A nanobody against peptidyl-tRNA hydrolase

Let us begin with a tryptophan. It sat on a helix of our target, peptidyl-tRNA hydrolase from Hyphomicrobiales, and offered its broad ring to a nanobody of 114 residues. Beside it lay a leucine, and around this nonpolar patch stood charged side chains and a stretch of strand with accessible backbone. Every structure and binding outcome you will meet here was predicted, and none was measured.

The target sequence was: MNGVAKEQRNKAGTAEAELRMWLFIRKDLPMPPGKLAAQAGHGYGTCLWLSNDRDPDLVSMYMSHAQAKIAVSVKNEVELLKCVEACKEGGLVAVAVKDAARTVFDKSTYTVGAVGPCFRKDLPKRVSRLRLFEAWQTQSN

The starting nanobody was: QVQLVESGGGLVQAGGSLRLSCAASGSIRFIYEMGWYRQAPGKQRELVAAIILTTGTEYADSVKGRFTLSRDNAKNTVYLQMNSLKPEDTAVYYCNVYGSRTYWGQGTQVTVSS

Computed backbone of the complex, before any changes:
């Protein structure tokens, strides 16, 4: 038995509201909202699938409650991949999502990354210090 | 319990070739990613090449066109064909499986002399 056992982790890390997922969005790669939504779905979906295979009780707890998802900004593709790798090195479930090329140069690129479900305290510092994602452009004004 | 058994490292002159292999000695319930990382002295470990379930085969930019990753699905084995080797390819190469669990091989040394 593992997962969210609260007695060993000072109980502060076992509240269902504290289980979250994080999405890493590149500040240098604007996407239409529909594409961002699809890429986020790939990231979150893959992380949940892997997590359920590893720790079904953790996923059951996440899915049975708020299912909180936090979008944060990374500077570029290099930082995206470093954040994903740092999460994996820390024992977390994390993936990077690659999109098919849509440009005249026909080059695929990593668009978003995702991690979790996990507790914020278990994130590497590189990730936990990232700022919330804001829109690439002020469109609603 | 799963063990990753690596082979094929060694000393080779610049411009030469090596073929690394990594076989899983056991049942792995689910593989999301299988491939190779490397670590040179004083540097962080970096991805070299991997087969990733959702995206296909990925290569580090520094090895594209020179290295080829292939897989023998029947034996659950991956091979890294390394051609046109350069001194900067010198590193310990680690087999990695990421999925149900994370598994690492013991590492195999590749040394490319000028």
């Amino acid at each position: 038995m593992n997962g969210v056992a609260k007695e060993q982790r000072n109980k502060a890390g076992t509240a269902e509201a504290e289980l979250r997922m994080w999405l890493f969005i590149r500040k240098d790669l604007p996407m239409p909202p529909g594409k961002l939504a699809a890429q986020a779905g790939h990231g979150y979906g893959t992380c949940l699938w892997l997590s359920n295979d590893r720790d079904p009780d953790l996923v059951s707890m996440y899915m049975s409650h708020a299912q909180a998802k936090i979008a944060v900004s990374v500077k570029n593709e290099v930082e995206l991949l470093k954040c994903v790798e740092a999460c994996k090195e820390g024992g977390l479930v994390a993936v990077a999502v690659k999109d098919a090329a849509r440009t005249v140069f026909d080059k695929s690129t990593y668009t978003v990354g995702a991690v979790g479900p996990c507790f914020r305290k278990d994130l590497p510092k590189r990730v936990s210090r990232l700022r919330l994602f804001e829109a690439w452009q002020t469109q609603s004004n | 319990q799963v063990q990753l058994v690596e082979s094929g490292g060694g000393l080779v002159q610049a411009g030469g070739s090596l073929r690394l292999s990594c076989a899983a000695s056991g049942s792995i319930r689910f593989i999301y990613e299988m491939g190779w990382y490397r670590q040179a002295p004083g540097k962080q470990r970096e991805l070299v090449a991997a087969i990733i379930l959702t995206t296909g085969t990925e290569y580090a930019d520094s090895v594209k066109g020179r290295f080829t990753l292939s897989r023998d699905n029947a034996k659950n084995t991956v091979y890294l064909q390394m051609n046109s080797l350069k001194p900067e390819d010198t590193a310990v190469y680690y087999c990695n499986v990421y999925g149900s669990r994370t598994y690492w091989g013991q590492g195999t040394q590749v040394t490319v002399s000028s």

Each step mutated the best design so far, which I will call the parent. The first was Thr57→Ile, in the binder's CDR2 loop, where the threonine had no lasting contact with the target. Weaker binding was computed for this mutation. The mutant could not be placed on the target with confidence, so I have no contacts with which to explain the loss. The starting design remained the parent.

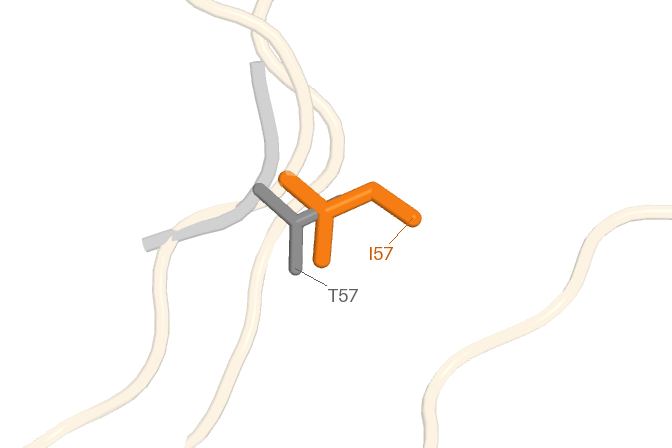
Thr57→Ile, with no target residue near enough to draw; close-ups show the old side chain in gray, the new one in orange and any target residues in blue. Throughout, dashed lines are the polar contacts of just the one model drawn; only those that persist from model to model count as bonds in the text.

The second step was Phe30→Ile/Gly99→Ser. Phe30, in CDR1, lay against the target's Trp49, Leu50 and Asp53, while Gly99, in CDR3, made a backbone hydrogen bond to the target's Arg54. With both mutations in place, the target was predicted to be engaged better than by the parent, and both were carried forward.

Ile30 kept the same partners, and Ser99 only grazed Leu50. The backbone bond to Arg54 now came from the binder's Ser100, which also leaned on that arginine, and the binder's Arg101 brought its own positive charge close by. Meanwhile, framework Tyr37 lost contact with the target's Glu85, and binder Tyr98 lost a hydrogen bond to the target's Leu92 backbone. A better fit at position 30 or a resettled CDR3 could have been responsible; this step alone could not separate them.

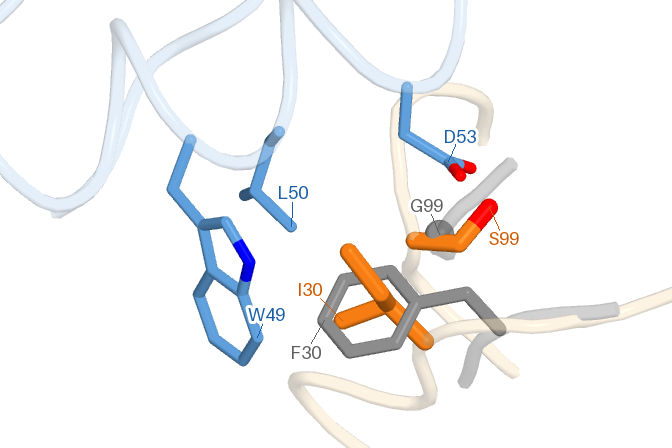
Phe30→Ile/Gly99→Ser, with the target's Trp49, Leu50 and Asp53.

Next came Thr102→Leu in CDR3. In the new parent, this threonine just brushed the target's Lys88. Predicted binding after the mutation was better than that of the parent, so the leucine stayed. It rested against the target's Lys88 and Glu89, and Tyr98 recovered its bond to the Leu92 backbone. Why would leucine suit charged neighbors? Lysine and glutamate carry their charges at the ends of hydrocarbon stems, and the leucine probably covered those stems better than the shorter threonine could.

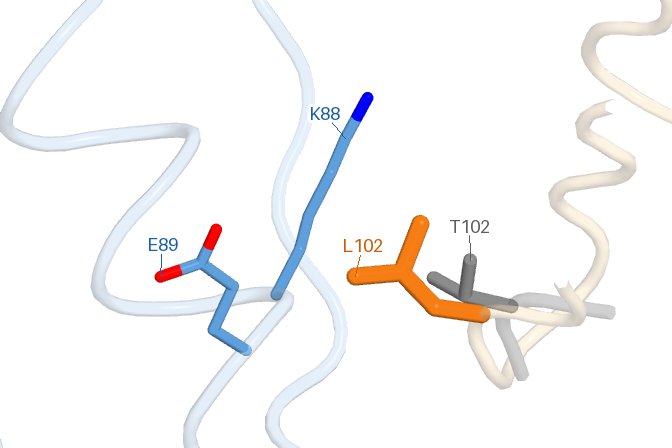
Thr102→Leu, with the target's Lys88 and Glu89.

Leu53→Ile then changed a CDR2 residue that lay against the target's Trp49. If this mutation went ahead, the prediction said, the parent would be roughly matched as a binder. The isoleucine met Trp49 too, which suggested that this side of the ring accepted either branching pattern. The parent kept its leucine.

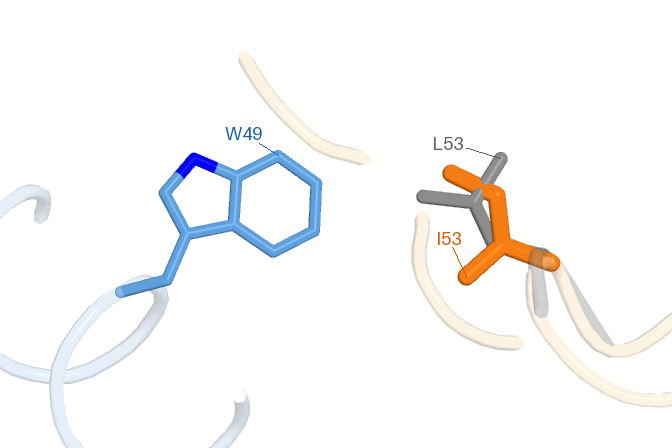
Leu53→Ile, with the target's Trp49.

One residue along, Thr54→Gly removed a binder side chain that touched the target's His42 and hydrogen-bonded to it. As a result, modelled affinity more or less held. The glycine had no steady partner, so that bond had apparently been worth little, perhaps because water could serve the histidine about as well. The parent was unchanged.

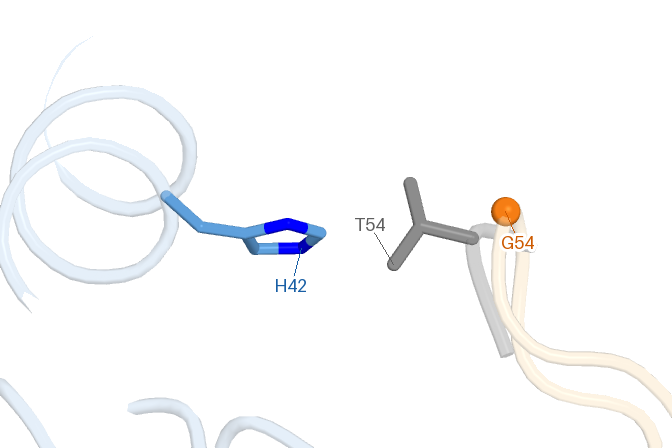
Thr54→Gly, with the target's His42.

Thr57→Ile then came up again, now in the parent carrying Ile30, Ser99 and Leu102, where the threonine still had no regular contact with the target. Upon this mutation, the complex was predicted to form about as readily. The isoleucine found no partner either and was not retained. Notice that the same mutation had been harmful in the starting design, so its effect seemed to depend on the rest of the binder.

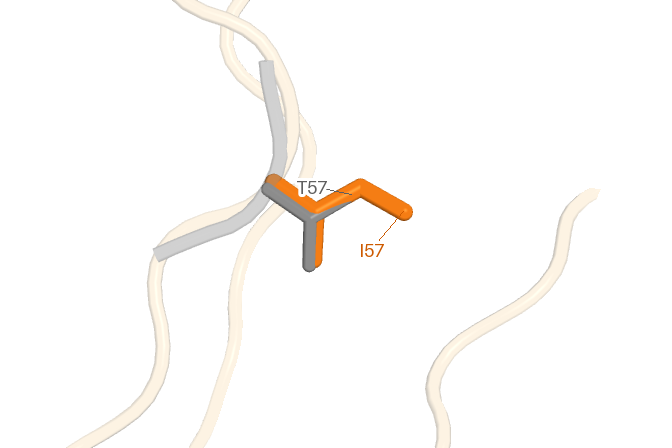
Thr57→Ile, with no target residue close enough to be shown.

Ile30→Phe restored the original residue where isoleucine had been resting on the target's Trp49, Leu50 and Asp53. Far weaker binding was computed, and Ile30 stayed. The phenylalanine reached those same residues, so the list of partners did not explain the difference; possibly its flat, bulky ring fitted the helix less comfortably. This step isolated position 30 and showed that isoleucine mattered in this parent, though it left open whether Ser99 had also helped.

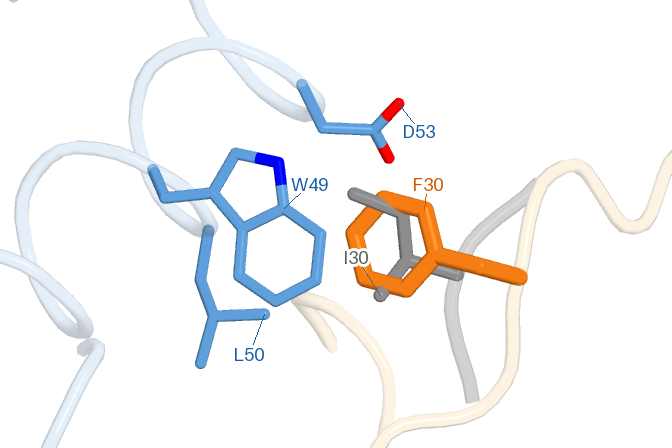
Ile30→Phe, with the target's Trp49, Leu50 and Asp53.

Now consider Arg101→Lys in CDR3. The binder's arginine lay against the target's Arg54, positive charge beside positive charge. With lysine in place, the target was engaged worse in the model than by the parent, and the mutation was dropped. Lys101 made no persistent contact. Arginines can stack their flat guanidinium groups despite their like charges, and lysine may have been unable to reproduce such an arrangement.

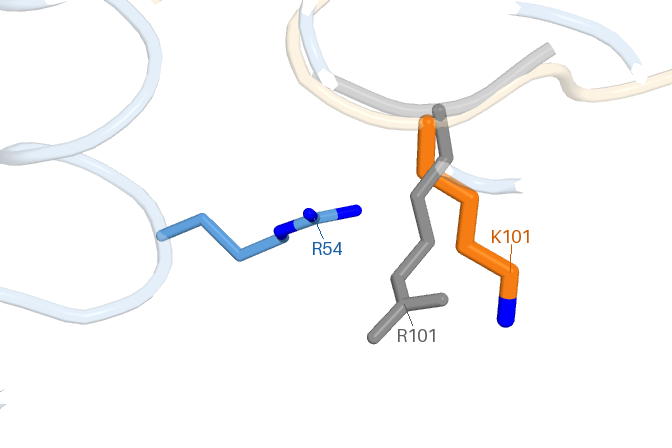
Arg101→Lys, with the target's Arg54.

Ser99→Val replaced the CDR3 serine that skimmed the target's Leu50. Computed binding afterward was much worse than that of the parent, which kept its serine. Valine also only skimmed Leu50, so the contacts said little. My inference is that a larger, branched side chain disturbed the shape of the loop.

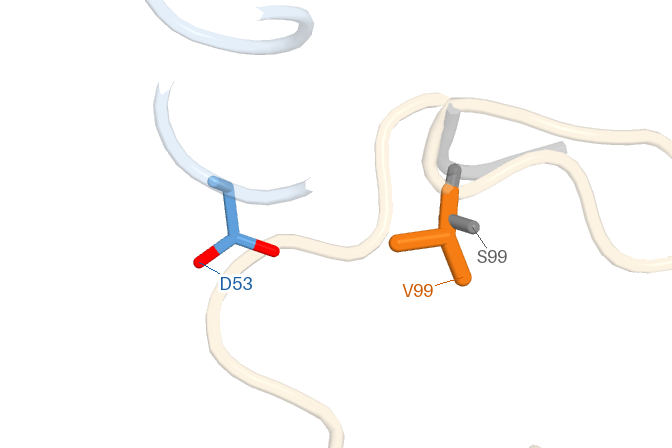
Ser99→Val, with the target's Asp53.

Next door was Tyr98→Leu. This binder tyrosine lay along the target's Lys88 and hydrogen-bonded to the backbone of its Leu92 and Ala94. If leucine took its place, the parent was expected to be the better binder by a wide margin, so Tyr98 stayed. No reliable arrangement of the mutant complex emerged. Leucine has neither the ring nor the hydroxyl, however, and the binder had probably lost an anchor that combined packing with precisely directed hydrogen bonds.

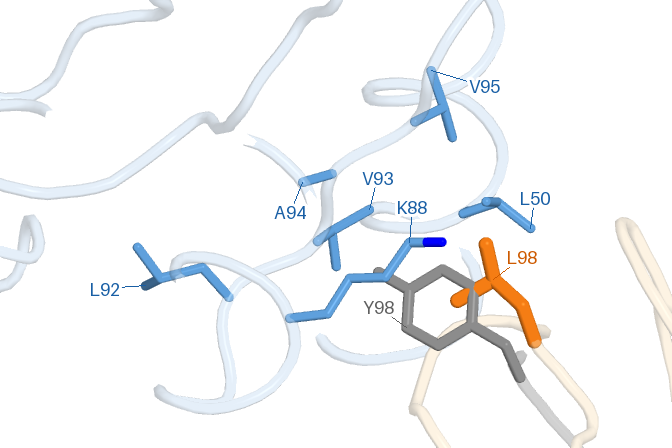
Tyr98→Leu, with the target's Leu50, Lys88, Leu92, Val93, Ala94 and Val95.

Back in CDR1, Tyr32→Trp enlarged a ring that sat on the target's Thr46, Leu50 and Val95. As a result, predicted affinity decreased, and the tyrosine was retained. Tryptophan packed against the same residues and gained no new partner. The contacts gave no clear cause, but tyrosine may already have filled the available space.

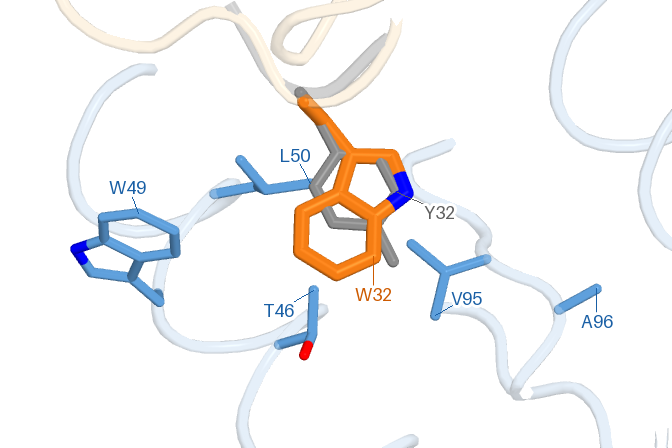
Tyr32→Trp, with the target's Thr46, Trp49, Leu50, Val95 and Ala96.

Ile30→Thr/Ser99→Gln changed both the isoleucine on the target's Trp49, Leu50 and Asp53 and the serine at the edge of Leu50. Upon these mutations, the modelled complex formed far less readily, and neither was kept. Thr30 reached only Trp49, and Gln99 had no stable contact. A smaller, more polar residue at 30 plausibly left the helix poorly covered, but the glutamine could also have upset CDR3, and we cannot divide the blame.

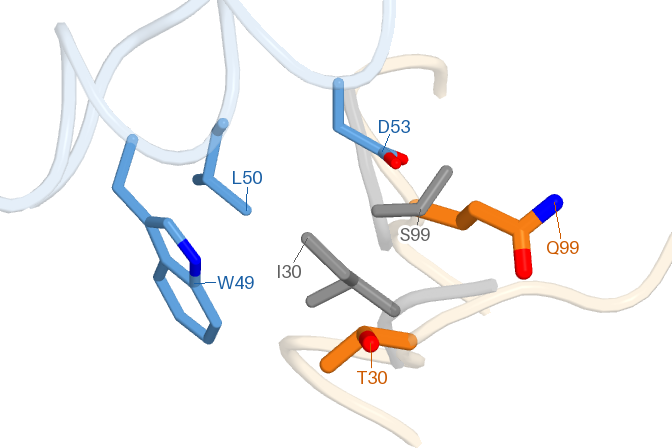
Ile30→Thr/Ser99→Gln, with the target's Trp49, Leu50 and Asp53.

Leu102→Asp put a negative charge where leucine had lain across the target's Lys88 and Glu89. The computation gave much weaker binding, and Leu102 stayed. The aspartate did form a salt bridge with Lys88, but it also sat near the target's negative Glu85. Elsewhere in the binder, Glu33 lost its own bridge to Lys88, Tyr98 lost its bond to Leu92, and Arg101 stopped packing against Arg54. It seems that one salt bridge merely displaced another, at the price of repulsion and lost packing.

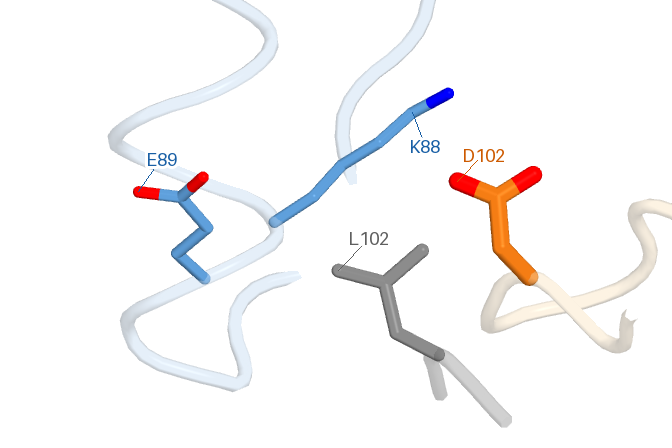
Leu102→Asp, with the target's Lys88 and Glu89.

Ile30→Met offered a different nonpolar side chain to isoleucine's partners, the target's Trp49, Leu50 and Asp53. With methionine in place, the target was predicted to be engaged far worse than by the parent, which again stood. Met30 touched Trp49 and Asp53 but missed Leu50. Taken with the phenylalanine result, this suggested that being hydrophobic was not enough, and that isoleucine's compact, branched shape mattered.

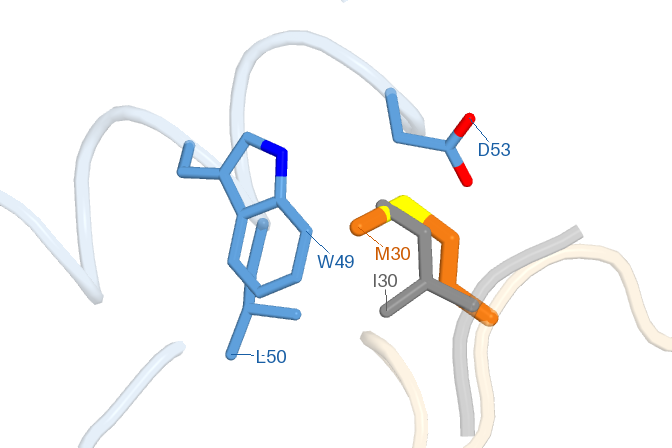
Ile30→Met, with the target's Trp49, Leu50 and Asp53.

Ser100→Tyr altered the CDR3 residue that leaned on the target's Arg54 and hydrogen-bonded to it through the backbone. Predicted binding after this mutation fell far below that of the parent, and the tyrosine was discarded. It still lay against Arg54, but the backbone bond was gone, and the binder's Arg101 had lost its association with that arginine. The large ring probably pushed the loop out of position.

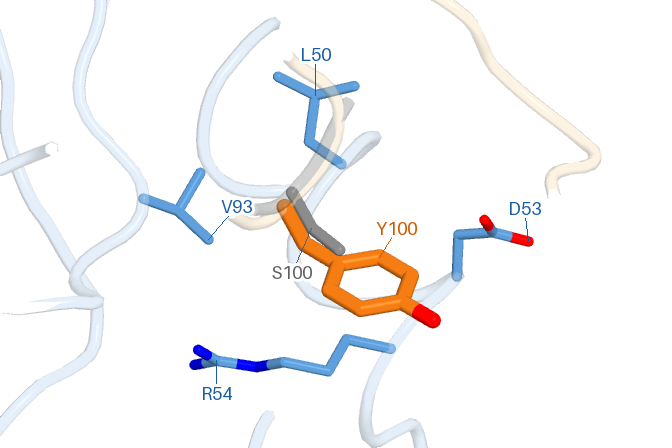
Ser100→Tyr, with the target's Leu50, Asp53, Arg54 and Val93.

Ser100→Gly started from the same serine, with its packing and backbone bond to the target's Arg54. If this mutation went ahead, the parent was expected to be outperformed, and so the glycine variant became the parent. Gly100 gave up the packing but preserved the bond. Both results at this position pointed to the backbone as the useful part, and glycine's flexibility may have let the loop present it with less strain.

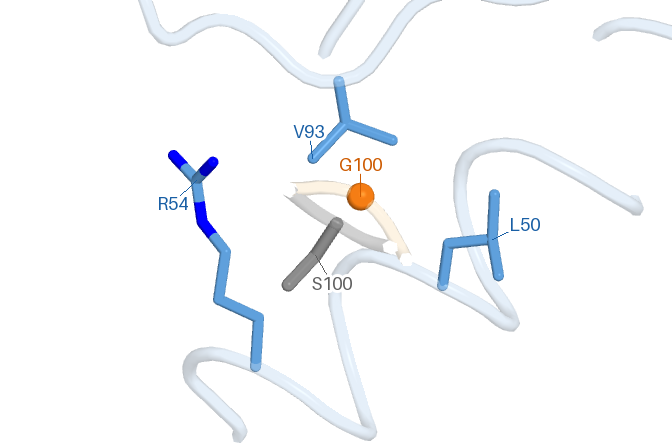
Ser100→Gly, with the target's Leu50, Arg54 and Val93.

In that parent, Ser99→Phe placed a ring where serine had lightly touched the target's Leu50. As a result, computed affinity dropped sharply, and the serine remained. Phe99 made only glancing contact with the target's Leu50 and Asp53. Over in CDR2, Glu58 gained a hydrogen bond to the target's Tyr110 and lost its packing against the target's Lys98, hinting that the whole binder had shifted. As with valine, added bulk here appeared to disturb the fit without earning real packing.

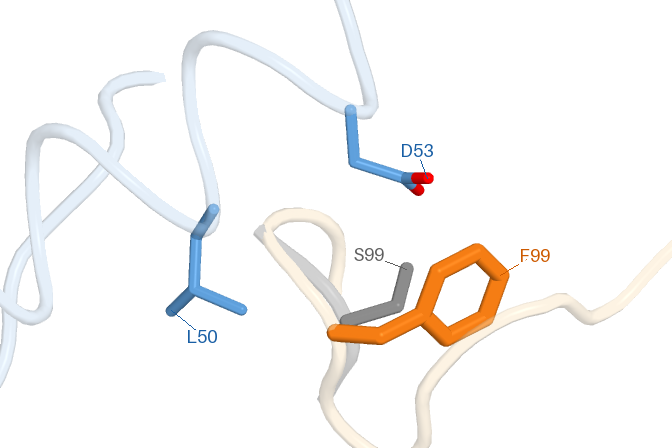
Ser99→Phe, with the target's Leu50 and Asp53.

That left Phe30→Ile/Gly99→Ser/Ser100→Gly/Thr102→Leu as the best design overall. It was predicted to bind far better than the starting nanobody, and its interface was modelled with confidence.

Its sequence was: QVQLVESGGGLVQAGGSLRLSCAASGSIRIIYEMGWYRQAPGKQRELVAAIILTTGTEYADSVKGRFTLSRDNAKNTVYLQMNSLKPEDTAVYYCNVYSGRLYWGQGTQVTVSS

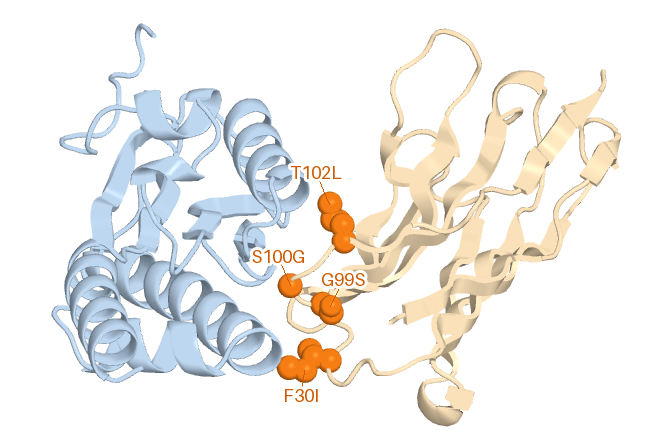
The final complex, with the target in pale blue, the binder in pale orange and the side chains that differ from the start as orange spheres.

So what did this target want from a binder? On the helix bearing its Trp49 and Leu50, the predictions favored isoleucine at binder position 30 over phenylalanine or methionine, and tyrosine at 32 over tryptophan. Around its Lys88, they favored tyrosine at binder position 98, bonded to the target backbone, and leucine at 102, lying along the stems of the charged residues. Near its Arg54, they favored a small residue such as serine at binder position 99, glycine at 100 with its backbone available, and arginine at 101.

Salt bridges from the binder's Arg29, Glu33 and Glu58 to the target's Asp53, Lys88 and Lys98, respectively, also belonged to the modelled interface, though those binder residues were never mutated. Binder positions 53, 54 and 57 tolerated the changes tried in the improved design. What the predictions advised against was bulk at 99 or 100, loss of the tyrosine at 98, and a negative charge at 102, beside the target's glutamates and a lysine that already had a partner.